# Designing a minibinder for a Mycobacteriales lipase

Target lipase: MVGTCLAAPSAFADDAAGAPGDVVEVAPLPSALWIPGAADAQRITYWSIGPDGDPALSTGAMYVPPGEAPDGGWPVVAWAHGTSGLADHCAPSLVGPGLPERDYPYLGRWLEQGYAIVSTDYVGLGTPGVMPYLDGKVEAHSVVDSVKAARAVDESLSNKWVVVGQSQGGGAAVITGRYATEYGGKSLDYRGAVGTGVPANIELALLPLGPGVPPTAIPAGLTSYLFYILAGLRSAHPEIGLDAYLTPLGAQYVDAAEQLCVHEMHEAAEGVIVGDLFSKPLNEIPNFYPLLVDYMGVPTSGYDRPLFIGQGLTDIDVPAPSAFSLVAALTANGEPVTFKTYPTDHSGTLIESQADTIPFVRDLFAG

Starting binder: MSSYVKSLRLLMDQFEEDMDLFKEYYENNPDTHDFDDDEFAFMIDQWEEFLDYLEKQEEEYLERQRRR

A model of the two together, with the target as the first chain:
Amino acid sequence: MVGTCLAAPSAFADDAAGAPGDVVEVAPLPSALWIPGAADAQRITYWSIGPDGDPALSTGAMYVPPGEAPDGGWPVVAWAHGTSGLADHCAPSLVGPGLPERDYPYLGRWLEQGYAIVSTDYVGLGTPGVMPYLDGKVEAHSVVDSVKAARAVDESLSNKWVVVGQSQGGGAAVITGRYATEYGGKSLDYRGAVGTGVPANIELALLPLGPGVPPTAIPAGLTSYLFYILAGLRSAHPEIGLDAYLTPLGAQYVDAAEQLCVHEMHEAAEGVIVGDLFSKPLNEIPNFYPLLVDYMGVPTSGYDRPLFIGQGLTDIDVPAPSAFSLVAALTANGEPVTFKTYPTDHSGTLIESQADTIPFVRDLFAG
Amino acid sequence: MSSYVKSLRLLMDQFEEDMDLFKEYYENNPDTHDFDDDEFAFMIDQWEEFLDYLEKQEEEYLERQRRR
């Protein structure tokens, strides 16, 4: 019967196999998903930390450049990807990057520098549950723990690492920079962060939403990201009772955001009238702004390593004033930020900035 | 003041405050930033355009309320 329980530890914190960064599974990455120029690539499943601080599974991929690792191992570039969707079948380790014609050449240039690449899908994307979209601490845990996991899989990887990211991943990279030394502990040597298209101050933009909002309150093309934010919030903070603030139409779009990858969600969201989505003002949610700051706010202090922020001057997905506001706050606090602008859009900034970030990252690894 | 207008004013207030901090960054760090005066003016113009956009959203909301 039951009574012969040779008890394993019942809590994740008591199980060494379930600690952050512990590897659950390693599988070959299909060749169609390899970064050009990689000599080896693997899909990994690993333990990380979810939005309530409990253990949660994540997936990702790792890529190794050709040749022999230098003494001390390959320096590691952790890649934080932009929005791909919230459904598990949108995970980049399963279906490739959201913009392969941009991302493969970009990532290939990091391999050419002699760096291994480790990408996370983030907790909840490719694993059970709804990804808590733009939850900065969950994203930071997912990134840090992917580096721990990759090093456990391949001892040729150095403990020296940086994080680079774009869009959702630009925010993830910057926020990782705030927490990477704490989350990585003594085993990792975090060296710095690069973010482009960083979605800063988004929490303030949610406060005016509600019934009677003008049709132009959200710029065209951004409504799919709104639905991803609302879906992520609903998943991470069921206590706010978000559905009570949505009309039936608003709830349908938030439900769709849980099932559609970004391209399909953009198509589904065409022509949406924002004022039709809400039955009550969002700022009537008790303690909404402090909750949003904790959930998705980009920290403006406490960075212990150099930070690079790049912003496109014609970016309409993350308007340039959002980045200006973040940089202004970082600079006022004396944080180690380098800020550069580029005469291009949201997507093009990743590519244009790499001429500046390659030497920036090289210096981070040399110091 | 309506919930919409109050929330919009909070957003505008934050961006106005940050614009002042960015001007201080520019003025106090002439040897560390890589912006020239034209680039700085362009960035401030973008910030002001964003604030004007938010003011227009408030005006449109108030106009709709008067038509009811």
């Amino acid at each position: 019967m039951v009574g012969t329980c040779l008890a394993a530890p019942s809590a994740f914190a008591d199980d060494a196999a379930g600690a952050p960064g512990d590897v659950v599974e390693v599988a070959p990455l299909p060749s169609a998903l390899w970064i050009p120029g990689a000599a080896d690539a693997q899909r990994i499943t690993y333990w990380s930390i979810g939005p309530d601080g409990d253990p949660a599974l994540s997936t990702g991929a790792m890529y190794v450049p050709p040749g022999e690792a230098p003494d001390g191992g390959w320096p590691v570039v952790a890649w934080a990807h932009g929005t791909s969707g919230l459904a598990d079948h949108c995970a980049p380790s399963l279906v490739g990057p959201g913009l392969p014609e941009r991302d493969y050449p970009y990532l290939g240039r990091w391999l050419e520098q002699g760096y291994a690449i480790v990408s996370t899908d983030y907790v909840g994307l490719g694993t059970p549950g709804v990804m808590p979209y733009l939850d900065g601490k969950v994203e930071a845990h997912s990134v840090v723990d992917s580096v721990k996991a990759a090093r456990a899989v391949d001892e040729s990887l150095s403990n020296k690492w940086v994080v680079v990211g774009q869009s959702q991943g630009g925010g993830a990279a910057v926020i990782t920079g705030r927490y990477a030394t704490e989350y990585g502990g003594k085993s990792l040597d975090y060296r710095g962060a690069v973010g482009t298209g960083v979605p800063a101050n988004i929490e303030l933009a949610l406060l005016p939403l509600g019934p009677g909002v003008p049709p132009t309150a959200i710029p065209a093309g951004l409504t799919s990201y709104l639905f991803y934010i609302l879906a992520g919030l609903r998943s991470a903070h069921p206590e706010i009772g978000l559905d009570a603030y949505l009309t039936p139409l608003g709830a349908q779009y938030v439900d769709a955001a849980e099932q559609l990858c970004v391209h399909e969600m953009h198509e589904a969201a065409e022509g949406v009238i924002v004022g039709d989505l809400f039955s009550k003002p969002l700022n009537e949610i008790p303690n909404f702004y402090p909750l949003l700051v904790d959930y998705m706010g980009v920290p403006t202090s406490g960075y212990d390593r150099p930070l690079f922020i790049g912003q496109g001057l014609t970016d309409i997905d993350v308007p340039a004033p959002s980045a200006f506001s973040l940089v202004a706050a970082l600079t006022a606090n004396g944080e180690p930020v380098t800020f550069k602008t580029y005469p291009t859009d949201h997507s093009g900034t990743l590519i244009e900035s790499q001429a500046d970030t390659i030497p920036f990252v090289r210096d981070l690894f040399a110091g | 003041m309506s919930s919409y207008v109050k929330s919009l004013r909070l957003l505008m207030d934050q961006f106005e405050e940050d614009m002042d901090l960015f001007k201080e960054y520019y003025e106090n760090n002439p040897d560390t930033h890589d912006f020239d005066d034209d680039e700085f003016a362009f960035m401030i113009d973008q910030w002001e355009e964003f604030l004007d956009y938010l003011e227009k959203q408030e005006e449109e909301y108030l106009e709709r309320q008067r038509r009811r």

All structures and outcomes here are model predictions, not experimental results.

## Around the target's P208–P215 loop

Q: Round 1 tries Y4F/F35E. The binder's Y4, in helix 1, rests on target P208, V213 and P214, while its loop residue F35 lies against target F339. What happens?

A: Computed binding drops sharply, and the binder cannot be placed reliably. Trading an aromatic ring for a charge beside F339 may be costly, but the loss of the Y4 hydroxyl could also matter.

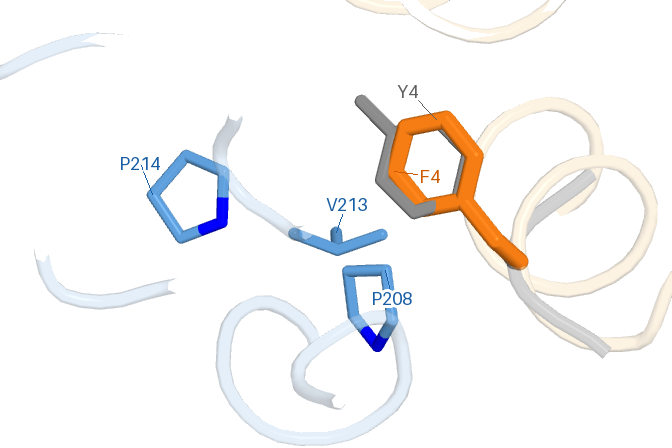
Y4F near target P208, V213 and P214, with the old side chain gray, the new one orange and target residues blue. Here and below, any dashes link polar atoms that lie close in one sampled model; a bond that most other predictions lack is treated as absent in the text.

Q: The binder's L8, in helix 1, touches target P208. How does L8F fare in round 2?

A: It is predicted to impair binding severely. No dependable pose emerges, so the cause is uncertain, though a rigid ring may be too bulky here.

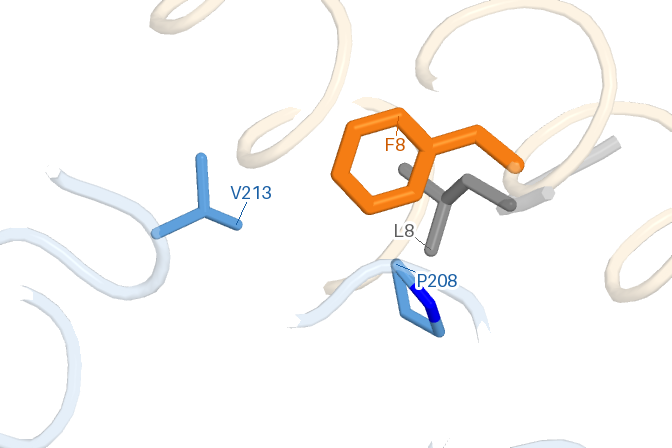
L8F with target P208 and V213.

Q: Late in helix 2, the binder's R64 lies along target P214 and P215. What does R64Y do in round 3?

A: Computed binding hardly moves, and the starting design remains the current lead. Tyrosine keeps those contacts and adds target G212 and V213. Binder Q65 gains a hydrogen bond to the G212 backbone, while binder Y61 loses touch with G212. More contact need not mean a better design.

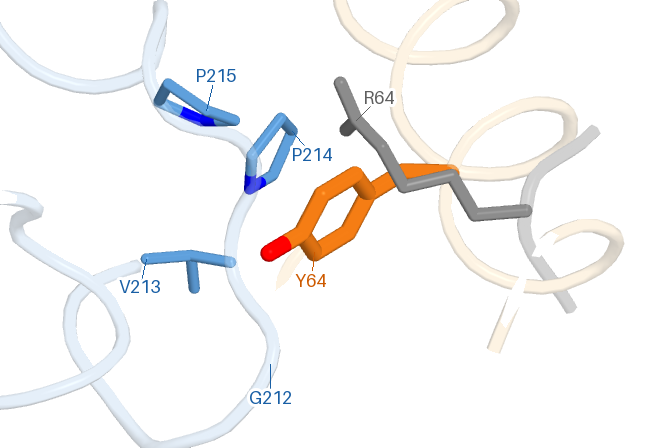
R64Y with target G212, V213, P214 and P215.

## The face around P321 and F324

Q: Round 4 tests F15M in helix 1, where the binder's phenylalanine sits against target N201, P321, S322 and S325. Can methionine stand in?

A: The replacement is expected to hurt, and the binder's placement becomes uncertain. Methionine is also hydrophobic, so the broad, flat shape of the ring probably matters.

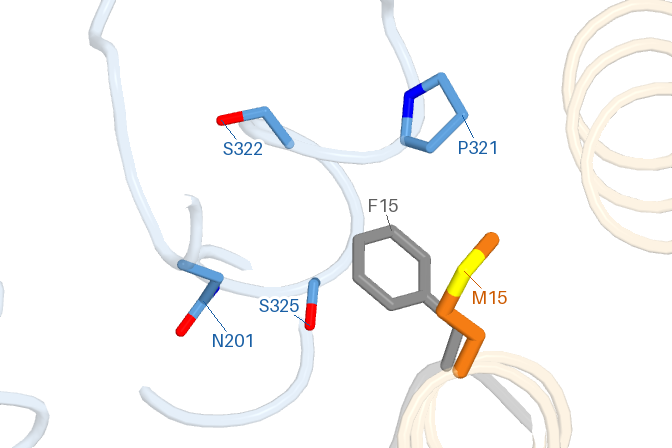
F15M with target N201, P321, S322 and S325.

Q: The binder's Q46, in helix 2, only grazes target L313, A320, P321 and F324. What follows from Q46L in round 5?

A: Computed binding goes up greatly, and this design becomes the current lead. Leucine settles against L313 and F324, and binder F35 also reaches target T341. A nonpolar side chain likely suits this greasy patch better than an amide, which is costly to bury without hydrogen-bond partners.

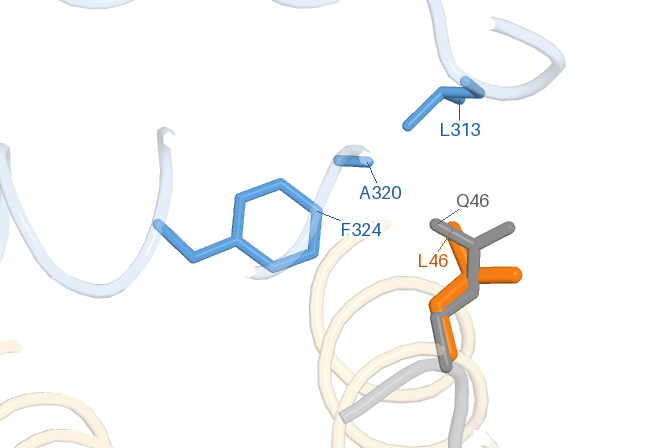
Q46L with target L313, A320 and F324.

Q: Round 6 combines F15D/L21S in helix 1. Binder F15 covers target N201, P321, S322 and S325, and binder L21 meets target A332. How does the pair do?

A: The modelled interface deteriorates badly, leaving no trustworthy pose. Both replacements swap hydrophobic bulk for small polar groups, and either could be responsible.

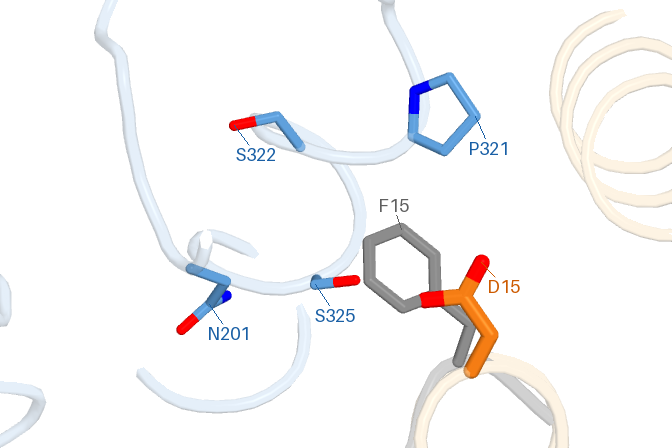
F15D with target N201, P321, S322 and S325.

Q: Round 7 tries L21V/F35Y/R64E, spanning helix 1, the loop and helix 2. In the current lead, L21 touches target A332, F35 touches target F339 and T341, and R64 touches target P215. What is the result?

A: The set is predicted to impair binding heavily, and no clear binding arrangement appears. A shorter side chain, an added hydroxyl and a reversed charge arrive together, so their effects cannot be separated.

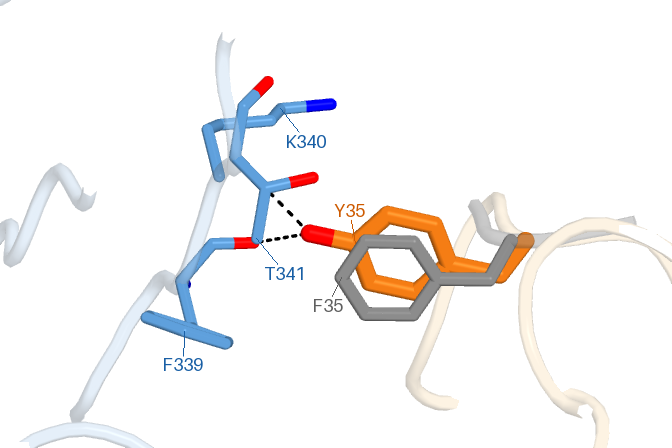
F35Y with target F339, K340 and T341.

Q: What about F35L/L46M/Q57L in round 8? The binder's loop residue F35 contacts target F339 and T341. In helix 2, L46 meets target L313 and F324, and Q57 hydrogen-bonds to target T216 and the A217 backbone.

A: Computed binding falls steeply. L35 finds no lasting contact, and L57 touches T216 and A217 but cannot form the hydrogen bonds. M46 keeps its neighbors and adds target A320, while binder W47 loses target P321. The lost ring and polar links are plausible causes, though neither is isolated.

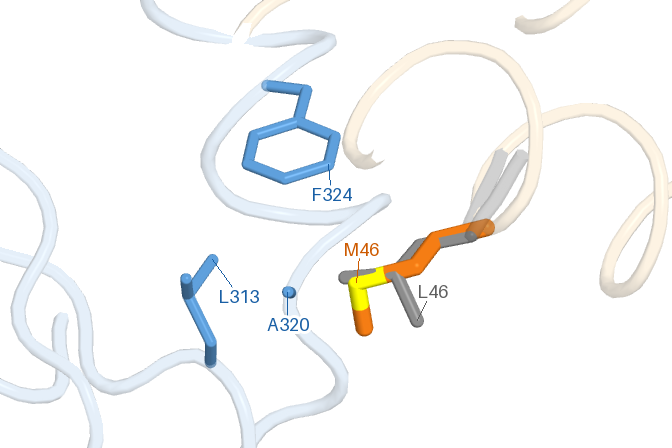
L46M with target L313, A320 and F324.

Q: Round 9 makes S3A/F22V/M43K. In helix 1, S3 touches target P281 and F22 touches target A328; in helix 2, M43 lies on target F324 and T341. How does the design respond?

A: These replacements are expected to hurt a great deal, and the binder has no well-defined position. A charge beside F324 and a smaller side chain over A328 could each weaken hydrophobic packing.

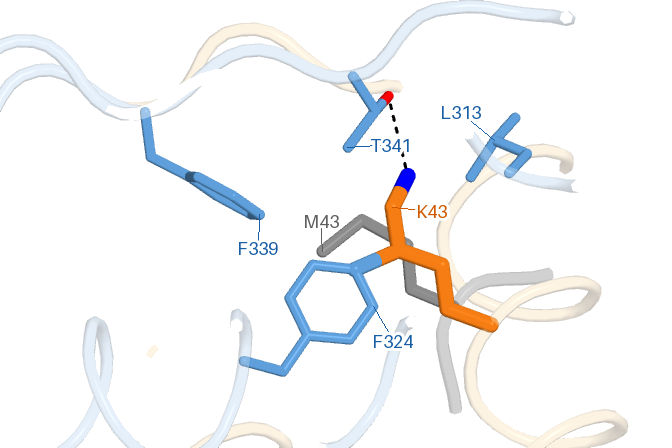
M43K with target L313, F324, F339 and T341.

## Along the binder's helices

Q: Round 10 brings S7G/Y25A to helix 1. Binder S7 touches target L207 and P208 and hydrogen-bonds to target N283 and the L207 backbone. Binder Y25 leans on target T331. What does trimming both do?

A: The modelled interface improves, making this the current lead. G7 and A25 only brush their former partners, but binder L10 now meets L207, and binder S3 forms a backbone hydrogen bond with N283. Some helix 2 contacts fade, including the Q57 bond to target A217. Smaller residues may let helix 1 seat differently, though the contacts do not fully explain the gain.

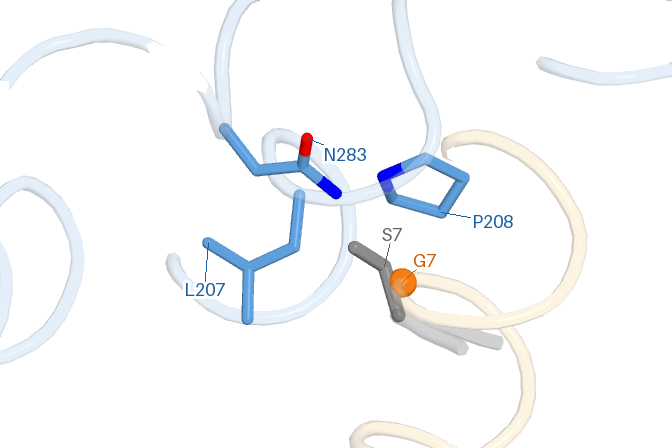
S7G with target L207, P208 and N283.

Q: Round 11 tests L10V/W47L. Binder L10, in helix 1, rests on target L207, and binder W47, in helix 2, spans target P321, F324 and S325. What changes?

A: Computed binding goes down. V10 keeps L207 and adds target Y289, but L47 no longer reaches S325, and binder L46 loses target L313. Leucine may cover too little of the tryptophan's site, although L10V could contribute.

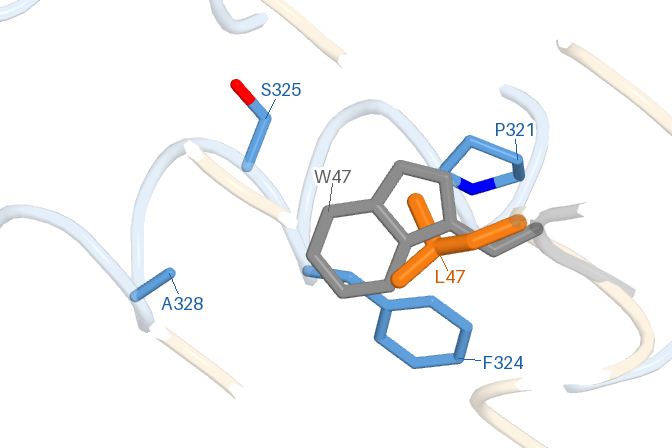
W47L with target P321, F324, S325 and A328.

Q: The binder's Y61, toward the end of helix 2, touches target P214. What comes of Y61H in round 12?

A: Predicted binding is essentially level, so the current lead stays. Histidine makes no consistent target contact, suggesting that this outlying position contributes little.

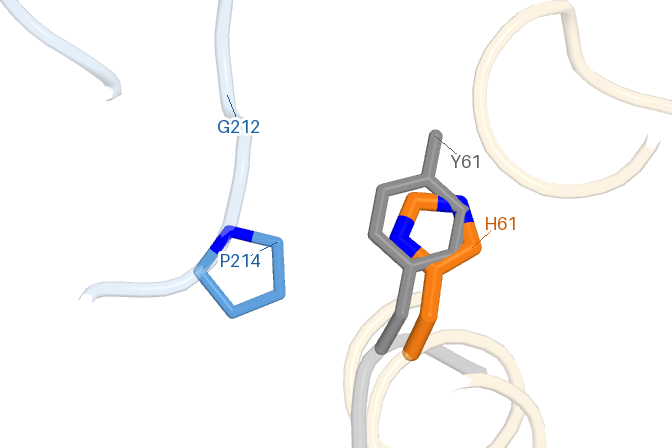
Y61H with target G212 and P214.

Q: Round 13 joins Q14H/D18T/M43I. In helix 1, Q14 touches target L204 and D18 hydrogen-bonds to target S325; in helix 2, M43 touches target F324. Where does this leave the design?

A: The trio is predicted to improve binding and is carried forward as the current lead. H14 keeps L204 and hydrogen-bonds to target N201, T18 touches S325 without the old bond, and I43 contacts F324 and target T341. In the binder's loop, D34 loses its salt bridge to target K340, while H33 gains target V327 and F339 and a hydrogen bond to target T331. Closer packing may outweigh the lost polar links, but no single replacement can be credited.

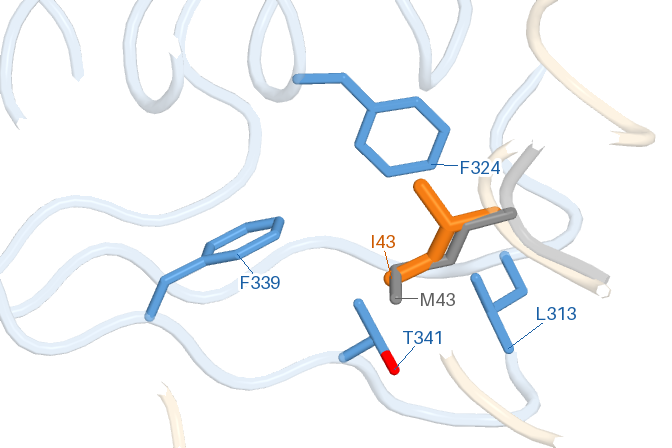
M43I with target L313, F324, F339 and T341.

## The central patch and the binder's loop

Q: Round 14 returns to binder W47, which lies across target P321, F324 and S325. How does W47K perform?

A: Computed binding plunges, and no credible pose is found. Lysine puts a flexible, charged chain where a wide ring covered a largely nonpolar surface. Together with round 11, this suggests that the site needs aromatic bulk.

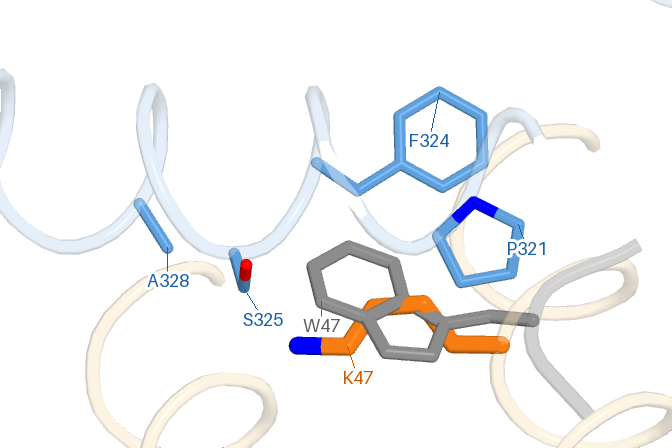
W47K with target P321, F324, S325 and A328.

Q: Round 15 tries F35Y alone, at the binder loop position that touches target F339. What does a hydroxyl do here?

A: It is expected to hurt. Y35 still meets F339, but nearby binder H33 loses target V327, F339 and its hydrogen bond to T331. The extra group may shift the loop out of its preferred position.

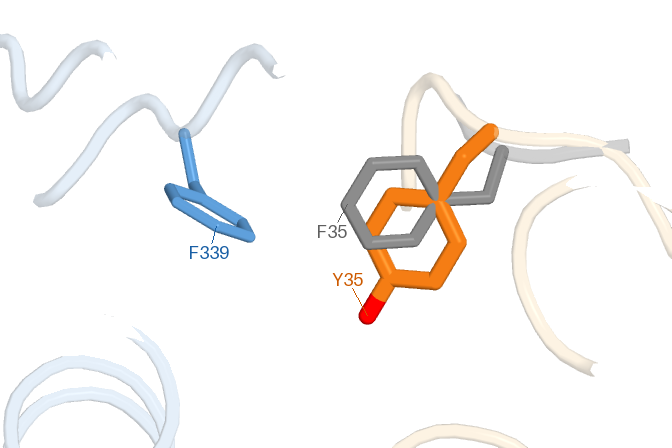
F35Y with target F339.

Q: Round 16 makes S3R/F15M/H33Q. In helix 1, S3 meets target P281 and N283, and F15 meets target N201, P321, S322 and S325. The loop's H33 contacts target V327, T331 and F339. What is the effect?

A: The modelled interface deteriorates drastically, and the pose is left unresolved. F15M was unfavorable alone in round 4, so it probably contributes; the shares of the other replacements are unknown.

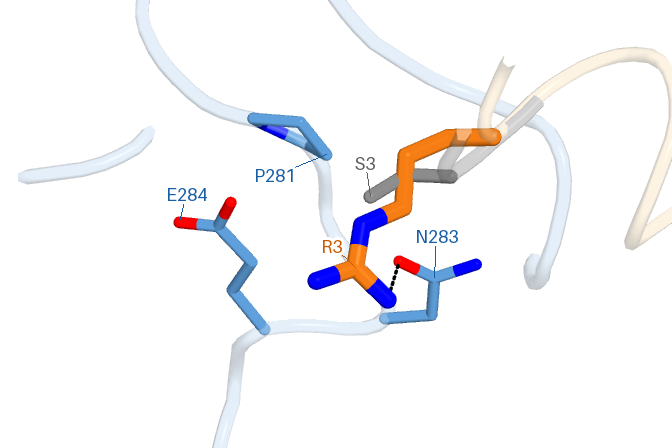
S3R with target P281, N283 and E284.

Q: Round 17 pairs L21H/L46A. Binder L21, in helix 1, touches target A332, and binder L46, in helix 2, sits on target L313 and F324. How does it turn out?

A: Computed binding goes far down. H21 has no stable contact, and A46 merely skims target P321 and F324. Binder F22 also loses target F339, and binder H33 loses target V327 and T331. Alanine is probably too short to fill the leucine's place, though L21H may share the blame.

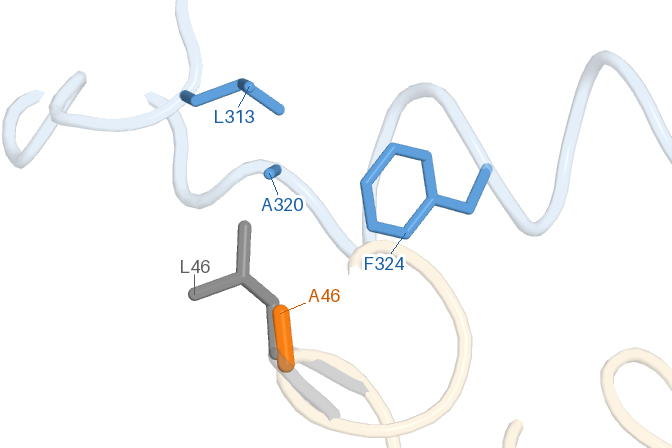
L46A with target L313, A320 and F324.

## The whole interface

The best design is the one from round 13, carrying S7G/Q14H/D18T/Y25A/M43I/Q46L. It is predicted to bind far better than the starting binder, with a confidently modelled interface.

Final binder: MSSYVKGLRLLMDHFEETMDLFKEAYENNPDTHDFDDDEFAFIIDLWEEFLDYLEKQEEEYLERQRRR

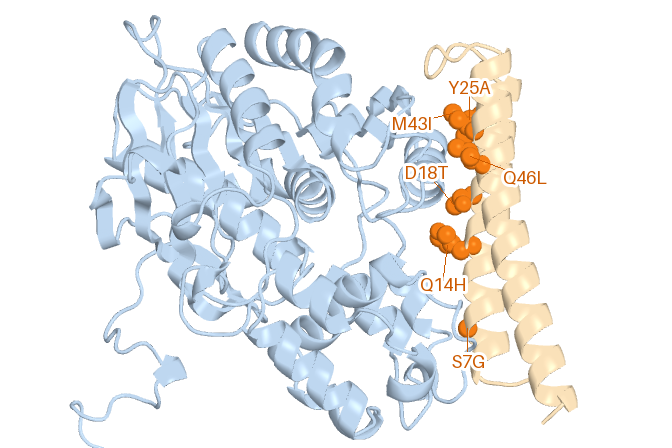
The final complex, with the target pale blue, the binder pale orange and side chains that differ from the start as orange spheres.

The predictions favor a hydrophobic center against the target's L313, P321, F324 and S325. The clearest preferences in the binder are leucine at 46, tryptophan at 47 and phenylalanine at 15, plus phenylalanine at 35 to meet target F339.

Support for other binder positions comes only from combined replacements. It points to small residues at 7 and 25, histidine at 14 to bond with target N201, threonine at 18 and isoleucine at 43, and to keeping L21 against target A332 and Q57 bonded to target T216. Binder positions 61 and 64 appear more tolerant.

The predictions argue against charges or smaller side chains in the hydrophobic center, a bulky ring at binder position 8, and a hydroxyl on the ring at binder position 35.